# Substitutions in a minibinder against a haloacid dehalogenase

The target, a haloacid dehalogenase from Chloroflexota: MAIHAVIFDLGGTLIDWPDWDEDVLRRWGLSYDYLRAKAPDRDWPAKECYVDAMRGAELAHWQRVNTIQASATPEEVLQEGFQTLGCTVSDAELRIALDGYGQAVNGWAMVFPDAVPTLLSLRKQGYRIGLLSNTWWAAAWHNSDLATHGLDSLLDVVLYTSELPHSKPHPEVFRIVSKLLEVDPSECIMVGDRLVDDVSGALGAGMRGIWKKTPYPWPEPAHIQPTAIITHLAELLPLLETLNMQ

The starting binder, 67 residues long: SILEKLEEYKERYKEKGMPEIYIKQLEFAIEDYPRWLKKYKKLGLPQEDVDEEVDAFLELMEKILKE

A model of the two together, with the target as the first chain:
Amino acid sequence: MAIHAVIFDLGGTLIDWPDWDEDVLRRWGLSYDYLRAKAPDRDWPAKECYVDAMRGAELAHWQRVNTIQASATPEEVLQEGFQTLGCTVSDAELRIALDGYGQAVNGWAMVFPDAVPTLLSLRKQGYRIGLLSNTWWAAAWHNSDLATHGLDSLLDVVLYTSELPHSKPHPEVFRIVSKLLEVDPSECIMVGDRLVDDVSGALGAGMRGIWKKTPYPWPEPAHIQPTAIITHLAELLPLLETLNMQ
Amino acid sequence: SILEKLEEYKERYKEKGMPEIYIKQLEFAIEDYPRWLKKYKKLGLPQEDVDEEVDAFLELMEKILKE
């Protein structure tokens, strides 16, 4: 079946946060400062406790994604952090906390140097382009990054798992994105840096899967056989043309 | 240097009248290159692998300019 649509992962594929490990706690700290400034009349826990609880909730979310493919909304992640702190928060207080985090992470993403040129070349050749991202972040936070880096106008469909009950590699999220792209899964190829989440998920949904290898230490089970392996997005268009000649 | 080459491509794109999205992409690459390089060094990538990725990107920039 000829490939008519390309679906990209976001993090590690089109954009990255190369300083995530060094800076994530500081960003939660900034979100706390915002919360304190906007809701000063409440006796909030200490900053360090807040940061630890929210980071813990974030990590617990990823553990559930990895084990049972369960998604969460940003509200659910922060509520779990507040539960750890023993804090009951109003809807208004939760909104302030969410706004604080969104502002703290805004502008943090780096776009890979070959992402925009690659997407432009694929569009010139008539491919439909989708995005399928495992995330608990609000769509607005990621959409701000996409707009800042000029990616938003290059994507036909954008799907964040924070708005879905399941995450990659669950087959349903792949089927939803192919349906929104108006193509059969057999006409789709997924491109991502996670062999399990992206490649095995796509293969399990009847798509093809390209593994964009990065130096990050993601799991690499030997039984998963990607359609192809690349290290640069710039390799993608020639590869697709070769695959379509078969 | 890679930054110098990227600045040169940015000026060449402007002279040719390329769409602004290509120029903005080069501006972001110039801004983010130090963060990217720092991460690759932290991960222990051989310089030759970093050079190969940069060369592939520069080659794409040249191809786009010629189109």

Binder helices 2 and 3 cover a largely nonpolar stretch of the target, from M110 to L120. Around it lie target loops carrying P18, P215, Y216 and H232, and the charged residues D19, E22 and K124. All structures and binding outcomes here are computed, and none has been measured.

Each mutant is compared with the parent sequence, the best design up to that point. Substitutions always refer to the binder.

## I21F + Q25E + D32N

Binder I21 touches target V116 and L154, Q25 meets V116 and P117 and hydrogen-bonds to the P113 backbone, and D32 lies against M110. Per the model, the mutant probably impairs recognition severely. No reliable pose emerges, so the loss cannot be traced to a particular contact or substitution.

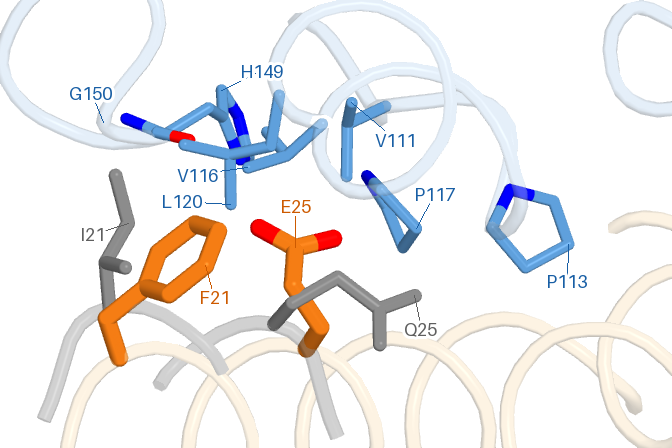
Q25E and I21F near target P113, V116 and L120, with old side chains gray, new ones orange and target residues blue. Dashes in these pictures mark polar contacts in a single prediction; the text goes by what most predictions agree on, which may be fewer bonds.

## L6I + E52D + D55N

Binder L6 and D55 have no lasting target contact, and E52 only grazes target H232. Predicted affinity improves greatly, and this mutant becomes the parent sequence. None of the new side chains engages the target steadily. Elsewhere, binder K39 gains a salt bridge to target D16 and a hydrogen bond to Y216, while binder Q25 loses target P113 and P117. The benefit may therefore be indirect.

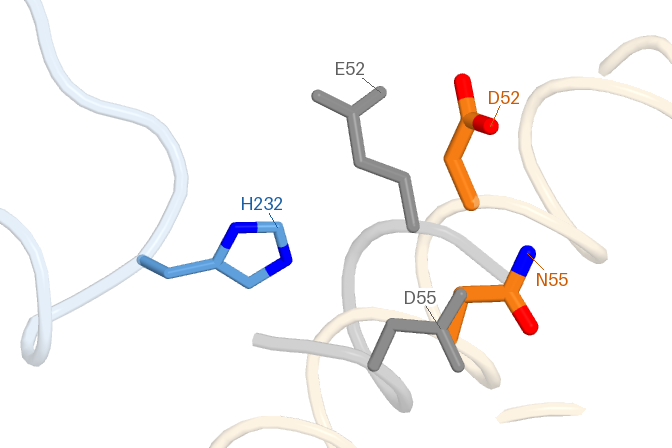
E52D and D55N, shown with target H232.

## Y40Q

Binder Y40, which touches target P215 in the starting design, has no consistent partner in the parent sequence. If Y40Q were made, binding would probably be badly compromised. The complex cannot be placed with confidence. Direct contacts do not explain this, though the ring may support the binder's own fold.

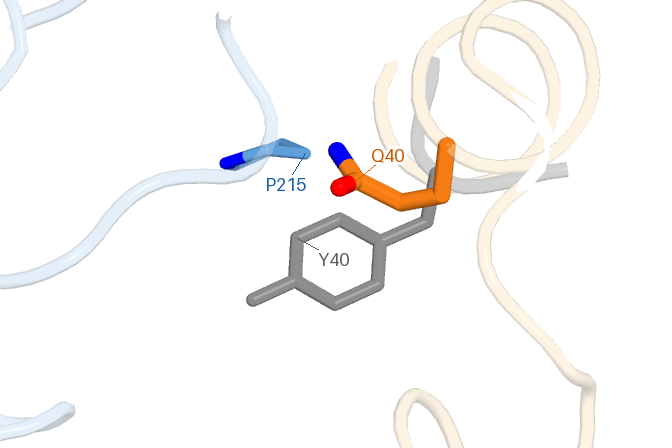
Y40Q, shown with target P215.

## L60W

Binder L60 rests against target D114 and A234. L60W leaves a weaker predicted binder. Tryptophan keeps both partners and adds P117 and T118, but binder K39 loses its bonds to target D16 and Y216. The bulky ring may shift the binder at the expense of distant contacts.

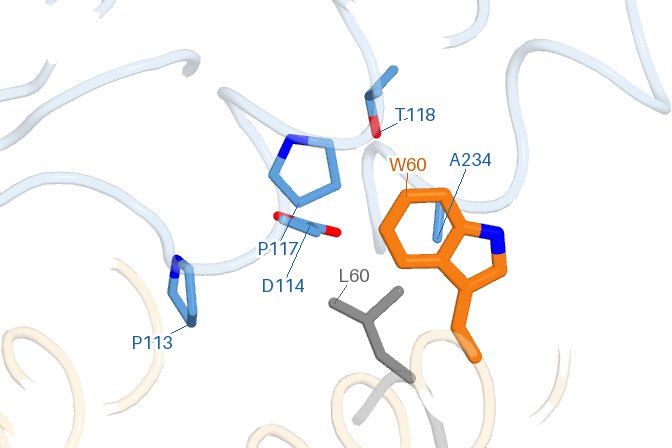
L60W among target D114, P117, T118 and A234.

## Y22V + F28H

Binder Y22 covers target P117 and L120, and F28 meets V111, T148 and H149. The affinity forecast is a steep decline from the parent sequence. Valine has no regular partner, histidine keeps only H149, and neighboring binder I21 leaves target V116 and L120. Reduced nonpolar coverage is a plausible cause, though either substitution could be responsible.

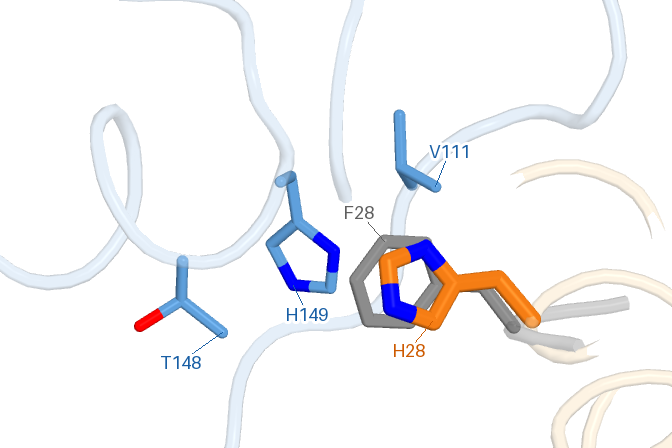
F28H beside target V111, T148 and H149.

## E20Q + D49V

Neither binder E20 nor D49 makes sustained target contact. Per the model, the pair probably enhances recognition greatly, and it is carried forward. The new residues also lack steady partners. However, binder W36 gains target D16 and P18, and binder K39 trades its bonds to D16 and Y216 for one to the P18 backbone. Removing negative charge may ease approach to a site with several acidic residues.

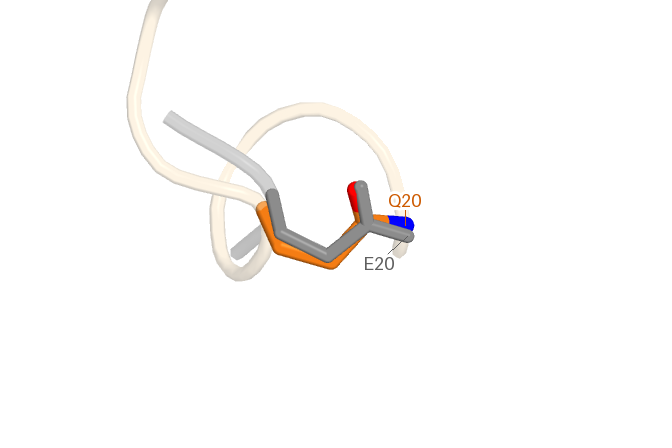
E20Q, with no target residue near enough to draw.

## Q25V + W36Y + K42H

Binder Q25 now touches target V116 and hydrogen-bonds to the H149 backbone. Binder W36 spans target D16, P18, M110 and F112, and K42 forms a salt bridge with E22. Predicted affinity falls far below that of the parent sequence. Tyrosine gains backbone hydrogen bonds at target M110 through F112 but gives up D16 and P18. Valine loses the H149 bond, and histidine the salt bridge. The new bonds apparently cannot offset these combined losses.

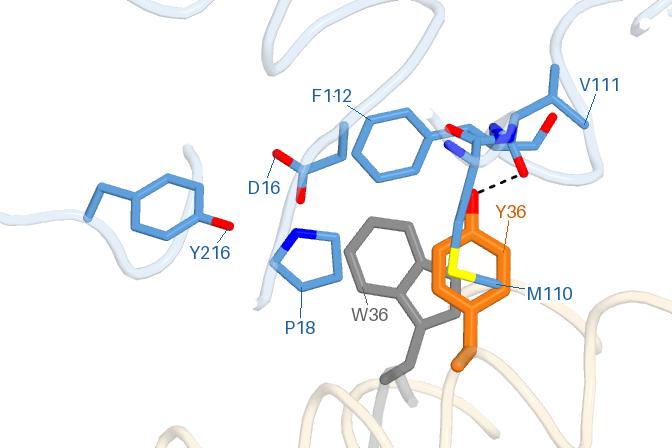
W36Y among target D16, P18, M110, V111 and F112.

## D52K + E53H

Binder D52 brushes target H232, while E53 hydrogen-bonds to it, touches P113 and sits near the like-charged D114. If both substitutions were made, binding would probably suffer heavily. Lysine remains peripheral, and histidine keeps only a contact with H232, without the hydrogen bond. That bond may be worth more than relief from charge repulsion, although D52K could also contribute.

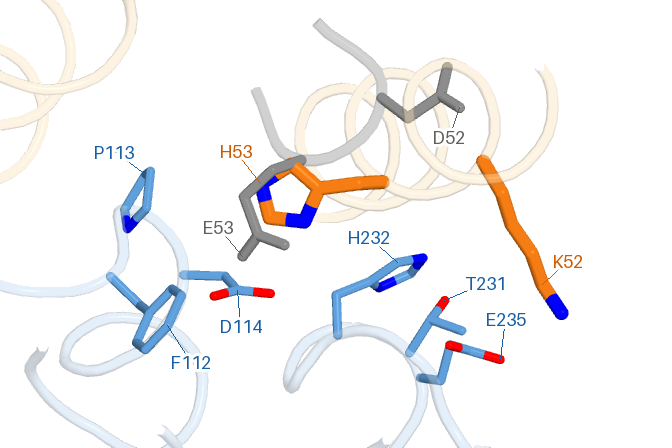
E53H and D52K near target P113, D114 and H232.

## W36Y + E53M

Binder W36 links target D16 and P18 with M110 and F112, and E53 is hydrogen-bonded to H232. The pair leaves a much weaker predicted binder. Tyrosine retains only M110 and F112, this time without backbone bonds. Methionine touches H232 but cannot replace the carboxylate's hydrogen bond. Either loss could matter.

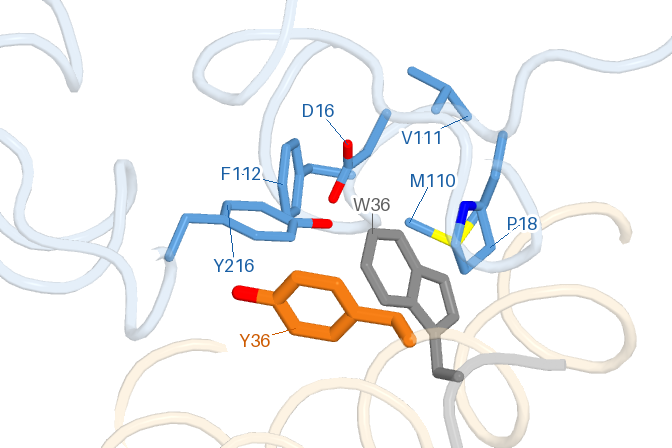
W36Y, shown with target D16, P18, M110 and F112.

## L43V + A56S

Binder L43 leans on target Y216, and A56 on H232. The computed affinity drops sharply from the parent sequence. Serine keeps H232, but the shorter valine loses Y216, and binder Q25 and K39 lose their hydrogen bonds to the target backbone. Lost reach may contribute, as may the lower helix propensity of both new residues.

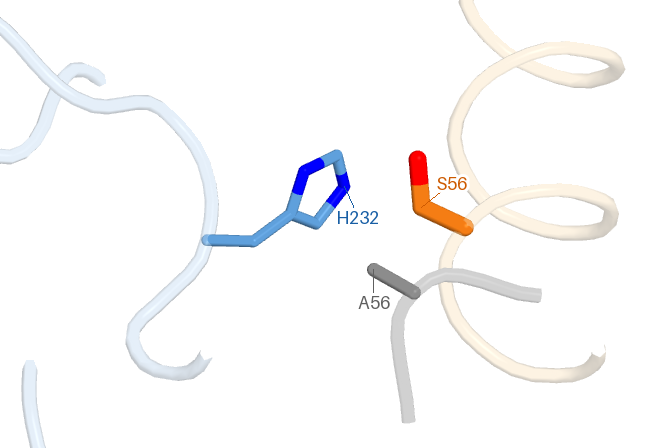
A56S beside target H232.

## W36M

Binder W36 lies across target D16, P18, M110 and F112. Per the model, W36M probably impairs recognition severely. Methionine touches only M110 and P113, and binder K39 loses its bond to the P18 backbone. This lone substitution suggests that the broad indole bridges the two target loops in a way smaller side chains cannot, consistent with both tyrosine mutants.

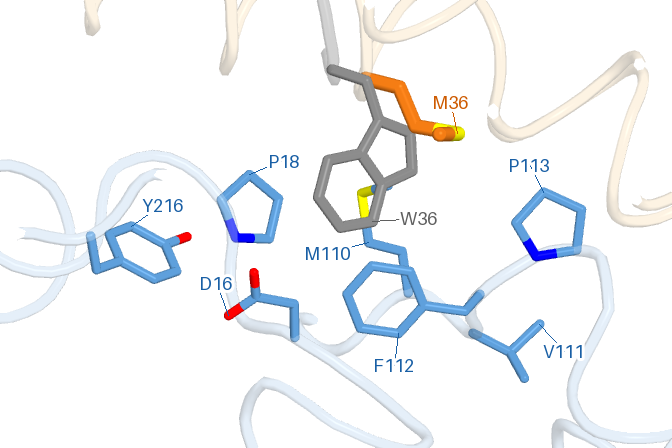
W36M among target P18, M110, F112 and P113.

## D32K

Binder D32 sits against target M110. With D32K, predicted affinity is greatly diminished. Lysine hardly reaches M110, binder W36 loses target D16 and P18, and binder L43 loses Y216. A long, positive side chain may unsettle helix 2 beside binder R35 and W36.

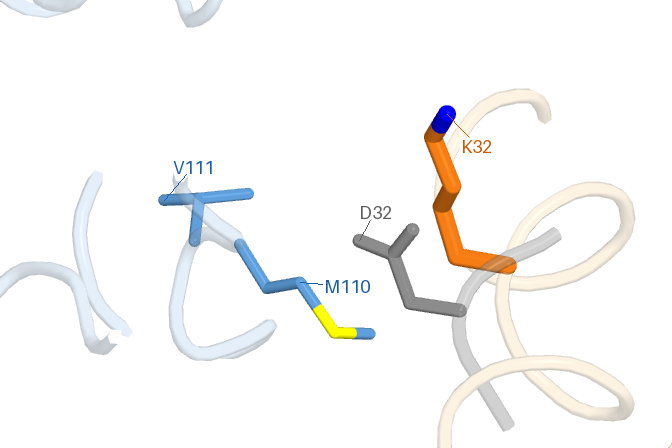
D32K near target M110 and V111.

## Y22A + L43K + E53P

Binder Y22 touches target L120, L43 touches Y216, and E53 meets P113 and H232. If these substitutions were made, binding would probably be severely compromised. The model finds no dependable pose. Proline could disrupt helix 3 and the other changes reduce nonpolar surface, but their effects cannot be separated.

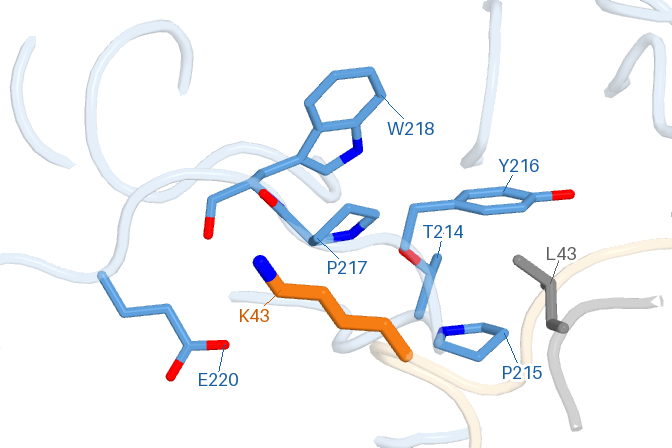
L43K laid onto the parent sequence's pose, near target P215 and Y216.

## D52Q + F57H + L60V

Binder D52 skims target H232, F57 covers P113, D114 and P117, and L60 meets P117 and A234. The mutant is predicted to be a far weaker binder. Glutamine has no stable partner, histidine keeps only P113, and valine exchanges P117 for D114. Binder M61 also loses P117, so weakened packing around this target proline is a likely contributor.

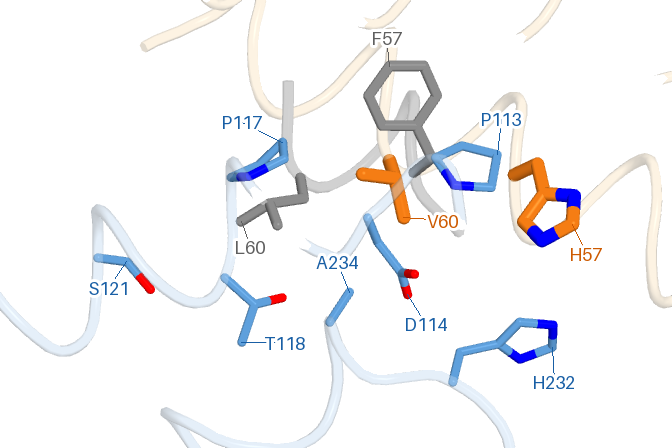
L60V and F57H near target P113, D114, P117 and A234.

## M61Y

Binder M61 contacts target P117. The affinity estimate for M61Y shows a large decline from the parent sequence. Tyrosine meets P113 instead, binder E53 loses that same residue, and binder K39 loses its bond to target P18. The rigid ring probably fits less well than flexible methionine and displaces its neighbors.

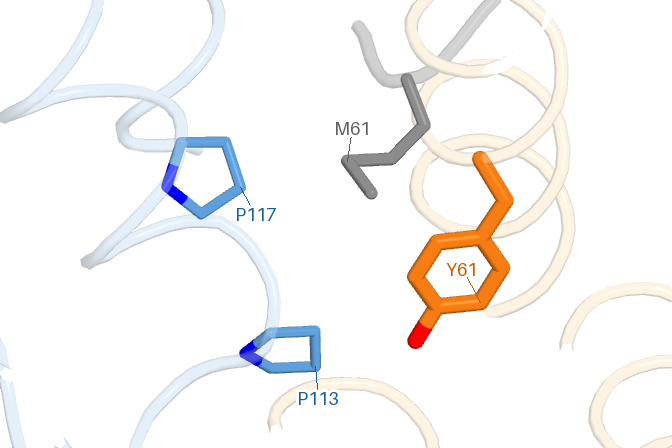
M61Y, shown with target P113 and P117.

## Q25E + L60V

Binder Q25 touches target V116 and bonds to the H149 backbone, while L60 touches P117 and A234. Per the model, the pair probably impairs recognition greatly. Valine keeps both partners, and glutamate keeps V116 but loses the hydrogen bond. Unlike glutamine, charged glutamate cannot donate to a backbone carbonyl, which may explain the loss, though valine's smaller size could also count.

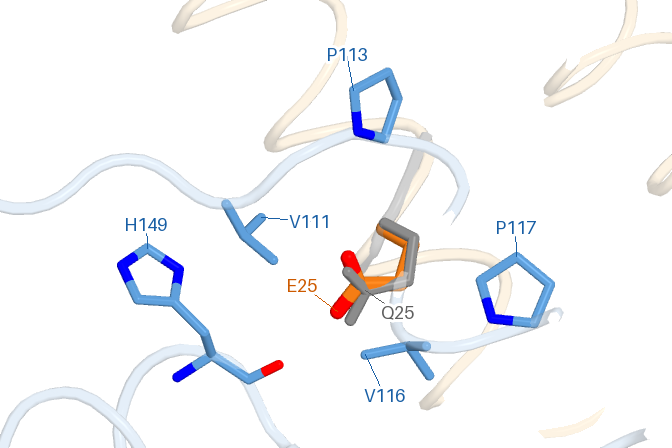
Q25E near target V116 and H149.

## L26F

Binder L26 has no persistent contact with the target. Predicted affinity improves over the parent sequence, and L26F is kept. Phenylalanine has no steady target partner either, and binder W36 loses target P18. The contacts do not explain the gain, which might come from packing within the binder.

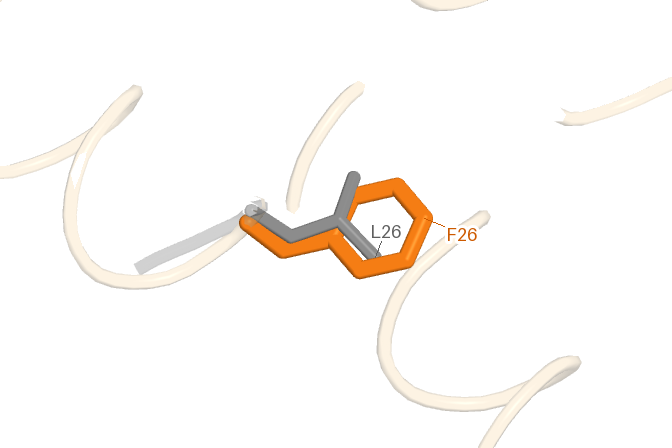
L26F, with no target residue close enough to show.

## The resulting design and its site

The best design overall carries L6I + E20Q + L26F + D49V + E52D + D55N: SILEKIEEYKERYKEKGMPQIYIKQFEFAIEDYPRWLKKYKKLGLPQEVVDDEVNAFLELMEKILKE

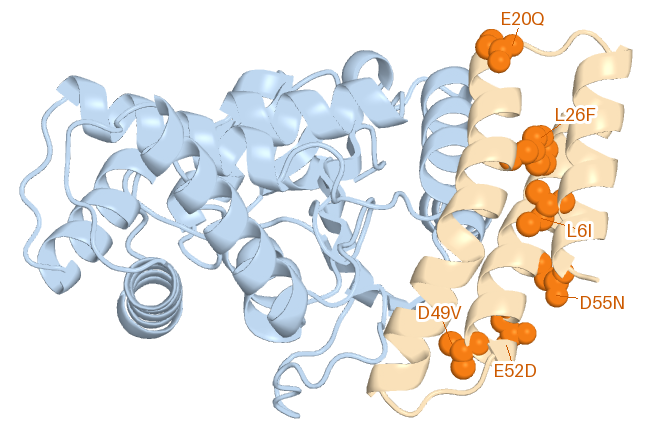
The whole final complex, with the target pale blue, the binder pale orange and side chains that differ from the start as orange spheres.

This design has a confidently modelled interface and is predicted to bind far better than the start, although none of its substituted residues steadily touches the target.

On binder helix 2, the predictions favor tryptophan at 36 against target D16, M110 and F112, aspartate over lysine at 32, and tyrosine over glutamine at 40. On helix 3, they favor leucine at 60 and methionine at 61 around target P117, where larger aromatics fare worse.

Evidence from combined substitutions is less specific. It supports keeping the binder's nonpolar coverage: I21 and Y22 at target L120, F28 at V111 and H149, L43 at Y216, and F57 at P113 and P117. It also supports binder Q25 as a hydrogen-bond partner for the target H149 backbone, and E53 for H232. Binder K39 and K42 supply positive charges for target D16, D19 and E22, though K39 is never varied.

Overall, the predictions favor preserving these side chains and exploring positions away from the contact face, including removal of acidic residues there. They disfavor shrinking the large aromatics, crowding target P117, or giving up the binder's hydrogen bonds to H149 and H232.